# Nanobody substitutions against a DUF5615 family PIN-like protein

Target, a DUF5615 family PIN-like protein from Cyanophyceae, possibly a single domain of it: MVWQEVCAEKRFFITLDLDFSDVRRFPPGTHPGILLLRSRNRSRQAVLEILTRVVNEQSLTALKGCLVVADEIQTRIRRPLQNP

Starting nanobody (VHH), 124 residues: QVQLQESGGGLEQAGDSLRLSCAASGLTSSINLDGWFRQAPGKEREFVAYIDENGGFTYYTNSVKGRFTISRDNAKNTVYLQMNSLKPEDTAVYYCARYNLEPIGGFLALYDYWGQGTQVTVSS

Structure prediction before any mutation:
């Protein structure tokens, strides 16, 4: 039920839970947008550094519905399918 | 709900200083990231600086490092941008923004809030 509430709120979300990398279970375009953090360093500063890099490279508007997977170095974006 | 209001913009000469303020009303989450962005005519909005809720994390775009300082006064719920050694290329509408991070069921929900902007013009 928490996931349904997340989608209803139309908010961009951040998680460490790797299950959300499964695009068959959580297809891009069916949720408001997810940032999956894959960092070993999970301190607040490390999280904020990754978040700032992600939002500096792409606006939150441009990331709506996307699965964004990021660590300390890389950002990878899975976008909604155009013709599922 | 968070409302943001910028103030302090104006017309300056190159080399001058200017301080922008962003007054916030509403609840502050346990984790937030406040920032300044700017948009010059004909260009996309770009980030200028970020600061977290306690001031321990700051981050600047390269073109303003050493010239601009972001700070906050939590008693006034206000974020500041001190802009020194202004250059004509700093001319833009400056926006403050707040990213609130709220825990919801194992996630962090990200809310963004934006001010309406304040014009800074730097003549040569």
């Amino acid at each position: 039920m928490v996931w349904q509430e997340v989608c209803a709120e139309k908010r961009f979300f951040i998680t460490l839970d790797l299950d959300f990398s499964d695009v068959r279970r959580f297809p891009p375009g069916t949720h408001p947008g997810i940032l999956l953090l894959r960092s070993r360093n999970r301190s607040r500063q490390a999280v904020l550094e990754i978040l700032t890099r992600v939002v500096n490279e792409q606006s939150l508007t441009a990331l709506k519905g996307c699965l964004v997977v990021a660590d300390e170095i890389q950002t990878r974006i899975r976008r909604p399918l155009q013709n599922p | 709900q968070v409302q943001l209001q910028e103030s302090g913009g104006g017309l300056e000469q190159a080399g001058d200083s200017l301080r922008l303020s962003c007054a916030a009303s509403g609840l502050t989450s346990s984790i937030n990231l406040d920032g300044w962005f700017r948009q010059a005519p004909g260009k996309e909005r770009e980030f200028v600086a970020y600061i977290d809720e306690n001031g321990g994390f700051t981050y600047y775009t390269n073109s303003v490092k050493g010239r601009f300082t972001i700070s906050r006064d939590n008693a006034k719920n206000t974020v500041y941008l001190q802009m020194n050694s202004l250059k004509p290329e700093d001319t833009a509408v400056y926006y403050c923004a707040r990213y609130n991070l709220e825990p919801i069921g194992g996630f962090l929900a990200l809310y963004d809030y934006w001010g309406q902007g304040t014009q800074v013009t730097v003549s040569s």

The site has two parts. The binder's CDR2 lies against a helical stretch of the target from R44 to N56. CDR3 forms backbone hydrogen bonds with target F12 and I14, at the edge of a strand, and places side chains around V6, R11, F13, F20 and L60.

All structures and binding effects here come from computation, not experiment. Numbering runs sequentially along each chain rather than by an antibody scheme. Substitutions are always in the binder, and each variant is built on and compared with the current lead, initially the starting nanobody.

## F107L

In CDR3, F107 rests against target V6, F13, T15 and F20. With leucine here, predicted binding is essentially unchanged. L107 reaches the same residues, although binder L101 loses contact with target L51. This largely hydrophobic patch seems not to require a ring. The substitution is not kept.

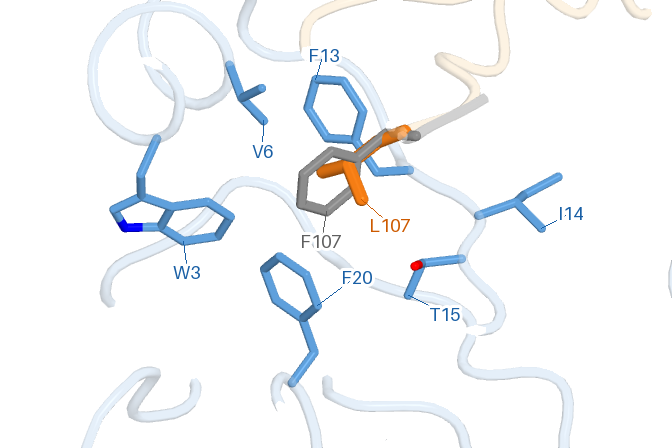
F107L beside target V6, F13, T15 and F20, with the old side chain gray, the new one orange and target residues blue. Throughout, dashed lines are the polar contacts of just the one model drawn; the description keeps to bonds found in a majority of the models.

## F57D + Y59S + L110D

In CDR2, F57 covers target Q45, L48, E49 and T52, while Y59 grazes T52 and N56. In CDR3, L110 sits against target F12 and L60 and makes the backbone bond to F12. Predicted binding is greatly reduced, and no reliable complex emerges. Putting carboxylates at two hydrophobic contacts is probably costly, but the effects cannot be separated.

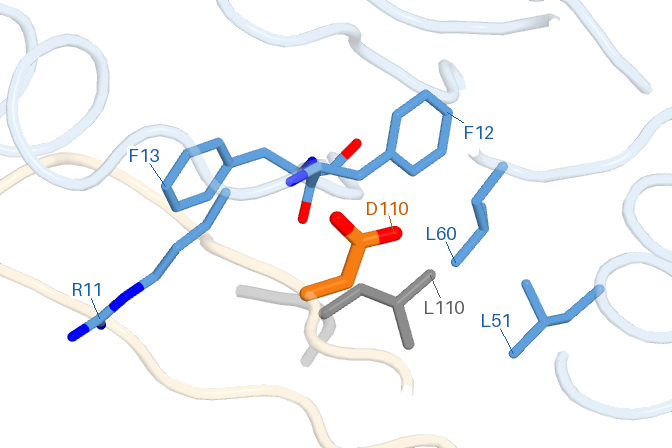
L110D near target F12, L51 and L60, with the variant superimposed on the earlier design's pose.

## F107W

Tryptophan replaces the phenylalanine facing target V6, F13, T15 and F20. Predicted binding stays about level. W107 keeps those contacts, reaches target I34 and hydrogen bonds to the backbone of M1. The patch apparently has room for a larger group without rewarding it, and the current lead stands.

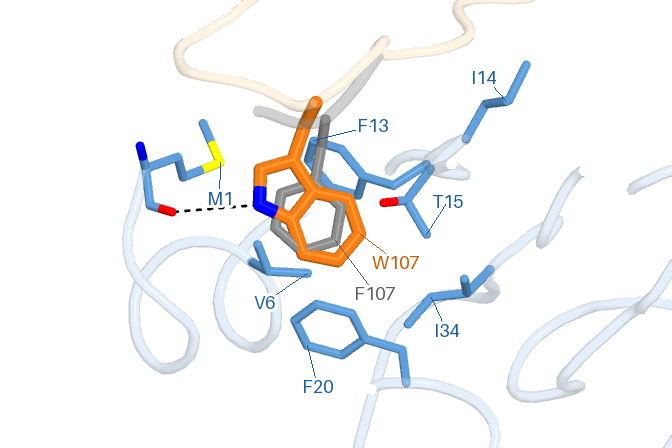
F107W among target M1, V6, F13, F20 and I34.

## F57Y + A109L + Y111E

F57 lies on the target helix around L48 and T52. In CDR3, A109 touches target F13 and Y111 leans on R11. The combination is predicted to strengthen binding and becomes the current lead.

Y57 adds a hydrogen bond to target T52, and L109 contacts V6, E9 and R11 in place of F13. E111 forms a salt bridge with R11, as does the unchanged binder residue E102. Better surface coverage and charge pairing are both plausible causes, though no single substitution can be credited.

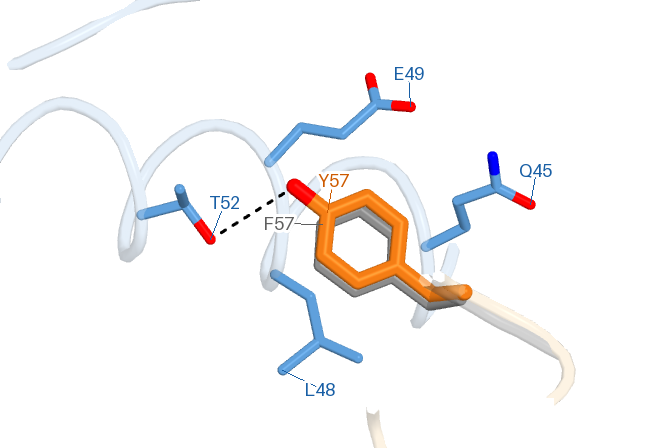
F57Y against target Q45, L48, E49 and T52.

## D112G

Late in CDR3, D112 sits against target L60. Glycine reduces predicted binding. It only brushes L60, and the salt bridge from binder E111 to target R11 disappears. Aspartate may help shape this end of the loop, which glycine would leave more flexible.

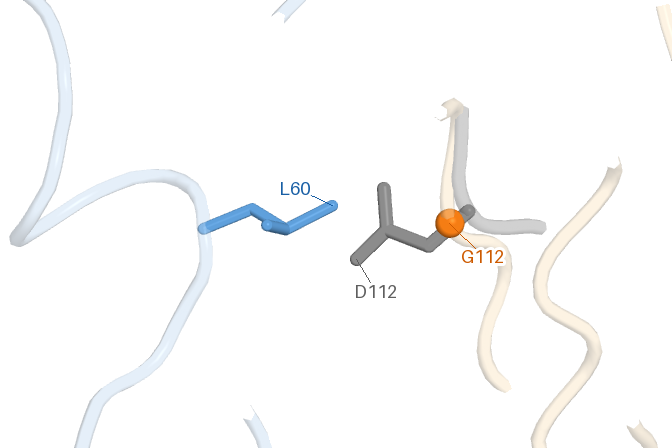
D112G next to target L60.

## L110F

In the current lead, L110 nestles among target F12, L51 and L60. The larger phenylalanine is predicted to weaken binding. It preserves the backbone bond to F12 but trades L51 for I14, while binder D112 loses target L60 and binder F107 loses target V2. The ring probably fits this space less well and displaces the loop.

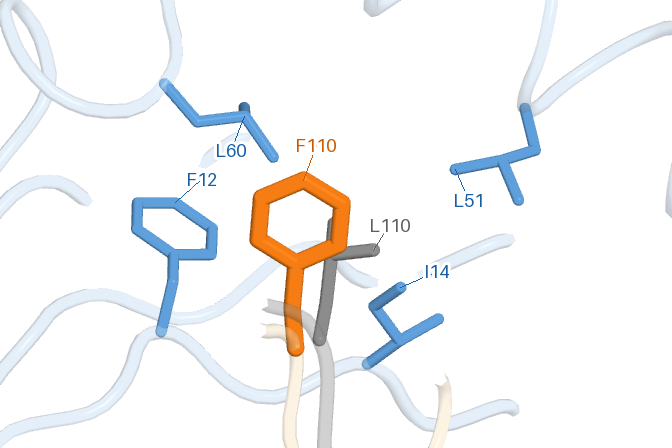
L110F among target F12, I14, L51 and L60.

## L109F

L109 contacts target V6, E9 and R11. Predicted binding is improved with phenylalanine, and this variant takes over as the current lead. F109 retains those partners and adds target F13. Its broad ring likely bridges the hydrophobic residues and the aliphatic parts of E9 and R11 better than leucine does.

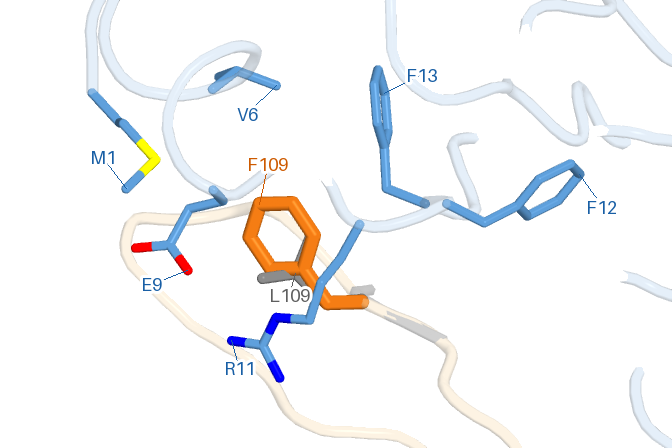
L109F beside target V6, E9, R11 and F13.

## E53D

E53 in CDR2 forms a salt bridge with target R44. Shortening it to aspartate makes little difference to predicted binding. The bridge persists, perhaps because the flexible arginine can meet either acid. E53 stays.

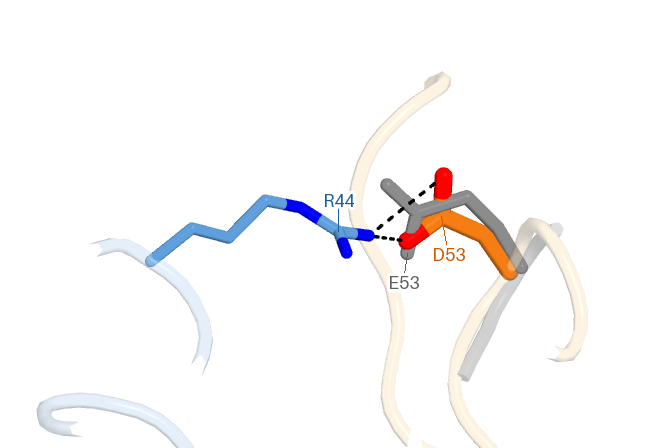
E53D facing target R44.

## Y99Q

Y99, near the start of CDR3, rests on target V55. Glutamine sharply reduces predicted binding, and the model no longer places the binder with confidence. That is a large effect for so small a contact, suggesting that the ring also supports the conformation of CDR3.

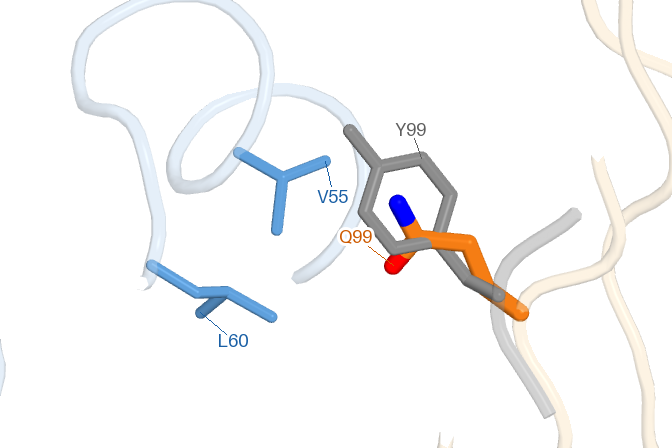
Y99Q near target V55 and L60.

## E111L

E111 both lies along target R11 and pairs with its charge. Leucine is predicted to weaken binding severely. It still touches R11 but cannot form a salt bridge, and new contacts from binder Y99 to target L60 and binder L110 to target I14 do not compensate. An acidic group probably suits the surroundings of this arginine better than a purely hydrophobic one.

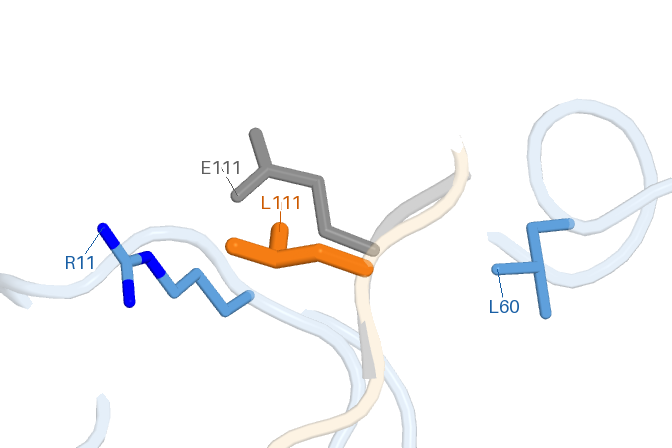
E111L with target R11 and L60.

## Y50I + D52W + F109R

In CDR2, Y50 contacts target T52 and hydrogen bonds to N56, while D52 pairs with R44 and touches L48. F109 spans target V6, E9, R11 and F13. Predicted binding falls steeply.

I50 loses N56, and W52 touches R44 without a salt bridge. R109 pairs with target E9 but gives up V6 and brings positive charge close to R11. The Y57 hydrogen bond and E102 salt bridge also vanish. Any of these losses could contribute.

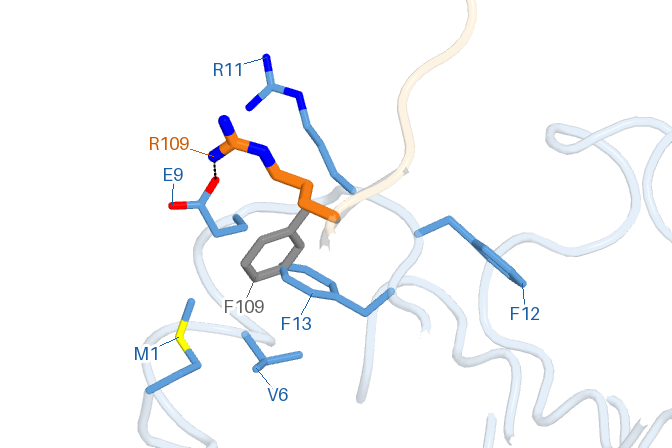
F109R near target V6, E9, R11 and F13.

## T58I + E102T + F109A

T58 in CDR2 has no consistent target contact, E102 pairs with target R11, and F109 covers the patch from V6 to F13. Together these substitutions leave predicted binding roughly unchanged, and none is kept.

I58 still has no steady partner, T102 only skims R11, and A109 retains R11 alone. The contacts do not explain why so much can be lost at so little cost. At least in this combination, both the ring at 109 and the acid at 102 are dispensable.

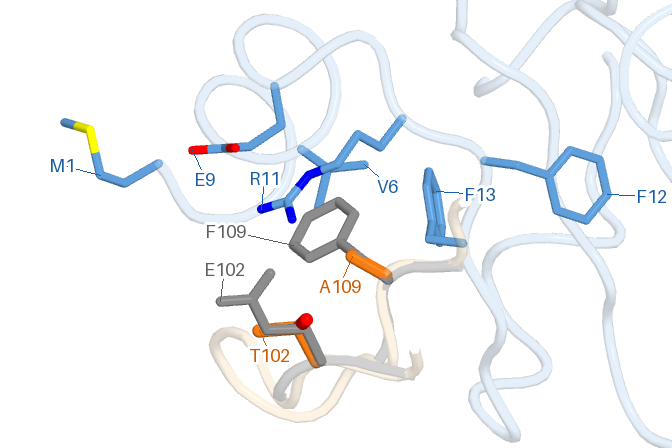
F109A and E102T near target V6, E9, R11 and F13.

## L33F + Y99L + L110E

L33 in CDR1 lightly touches target L51 and T52, Y99 meets V55, and L110 sits among F12, L51 and L60. Predicted binding is greatly reduced, with no dependable binding geometry. A charge in the hydrophobic space at 110 and removal of the ring at 99 are both suspects, and the effect of L33F is unknown.

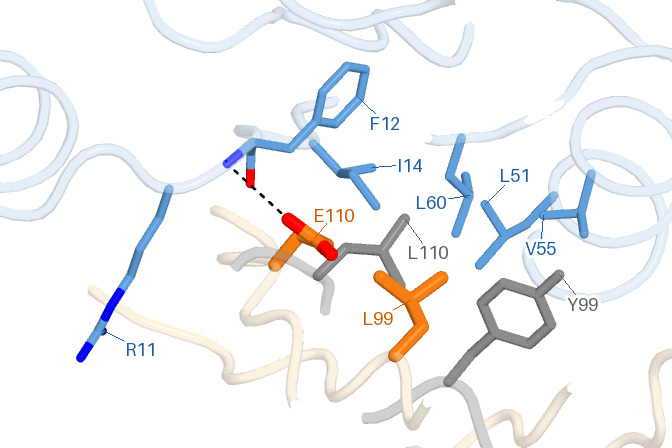
L110E and Y99L near target F12, L51, V55 and L60.

## Y50H + Y99I + F109I

Y50 engages target T52 and N56, Y99 contacts V55, and F109 reaches V6, E9, R11 and F13. This variant is predicted to bind much more weakly. H50 hydrogen bonds to T52 instead of N56, I99 still touches V55, and I109 keeps only R11. Binder F107 and L108 also lose side-chain contacts with target V6 and I14, respectively. CDR3 may be seated less well, though the cause is not isolated.

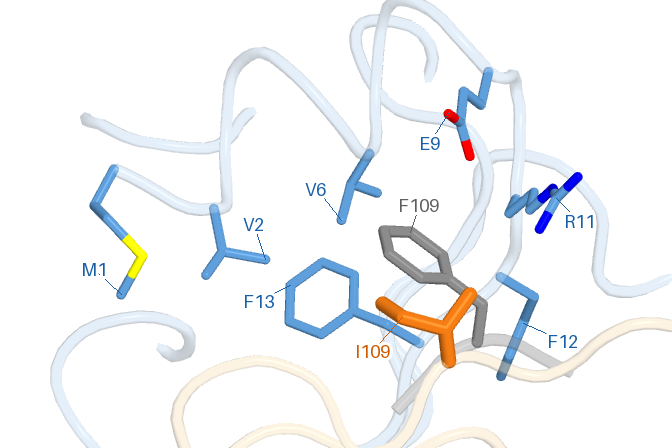
F109I beside target V6, E9, R11 and F13.

## F107L

In the current lead, F107 touches target M1, V6, F13 and F20. Leucine now improves predicted binding, making this variant the current lead.

L107 keeps V6, F13 and F20, while the salt bridge from binder E111 to target R11 drops out, so the contacts do not account for the gain. Since this substitution was neutral in the starting nanobody, context evidently matters. One possibility is that leucine fits better alongside F109, which shares target V6 and F13.

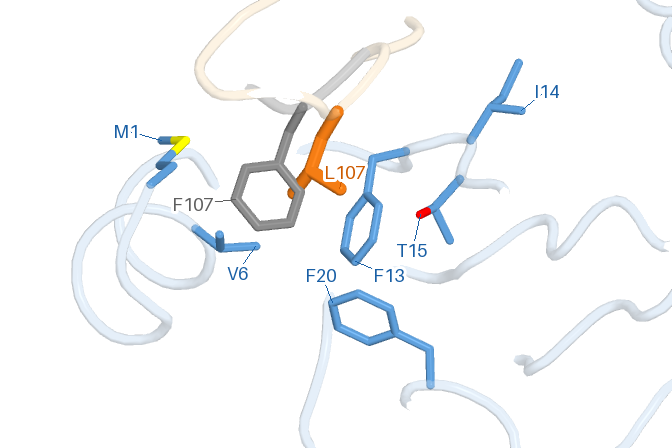
F107L near target M1, V6, F13 and F20.

## Y99V

Valine replaces the tyrosine lying on target V55. The result is a large reduction in predicted binding. V99 makes no consistent target contact, and binder Y50 loses both its packing and its hydrogen bond with target N56. Valine is probably too short, and the change in CDR2 suggests that Y99 supports the interface beyond its own contact.

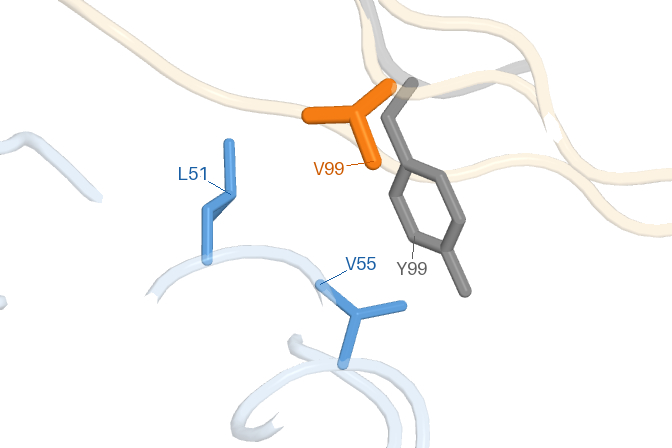
Y99V near target L51 and V55.

## D112I

D112 lies against target L60. Isoleucine is predicted to weaken binding substantially. It still contacts L60, but binder Y50 and Y57 lose packing against target N56 and T52, while binder L33 gains target L48. As with glycine, the aspartate's value may lie in positioning the loop, which hydrophobic contact with L60 cannot replace.

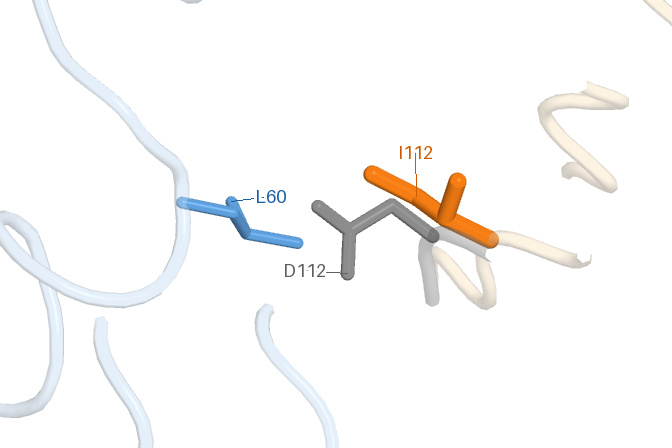
D112I against target L60.

## I31R

I31 in CDR1 just grazes target R44. With arginine, predicted binding is about the same. R31 brings a like charge near R44, but at this peripheral position solvent may soften the repulsion. It is not carried forward.

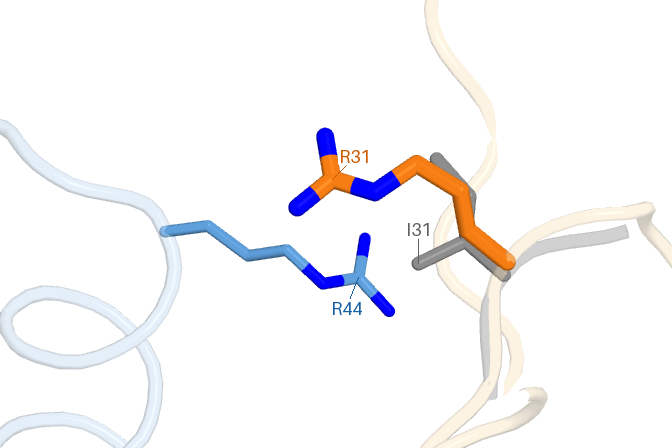
I31R near target R44.

## Final design and target preferences

The best design overall carries F57Y + F107L + A109F + Y111E. Its predicted binding is greatly improved over the starting nanobody, and its interface is modelled with confidence.

Final sequence: QVQLQESGGGLEQAGDSLRLSCAASGLTSSINLDGWFRQAPGKEREFVAYIDENGGYTYYTNSVKGRFTISRDNAKNTVYLQMNSLKPEDTAVYYCARYNLEPIGGLLFLEDYWGQGTQVTVSS

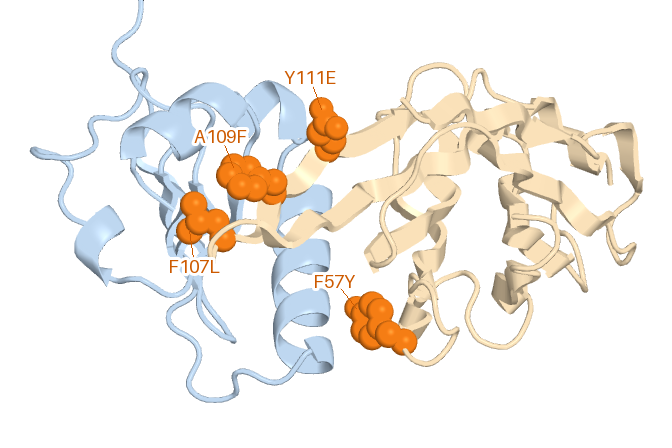
The final complex, with the target pale blue, the binder pale orange and side chains that differ from the start as orange spheres.

The predictions favor a CDR3 that pairs its backbone with target F12 and I14 through binder L108 and L110, flanked by well-fitted hydrophobic side chains. Leucine is preferred at 110. Position 107 tolerates several large hydrophobic residues, with leucine ahead of phenylalanine in the final context. At 109, phenylalanine outperforms leucine, although a variant containing alanine holds level.

On the helical side, the favored design sets binder Y50 and Y57 against target N56 and T52, and the acids D52 and E53 against R44. Aspartate serves equally at 53. Binder Y99 on target V55, E111 beside R11 and D112 beside L60 are the positions most clearly worth preserving, even though the E111 salt bridge is absent from the final model.

The predictions argue against smaller, nonaromatic residues at 99, phenylalanine at 110, leucine at 111, and glycine or isoleucine at 112. Acids at 57 or 110, arginine at 109 and replacements for Y50 or D52 also look risky, though they appear only in combinations.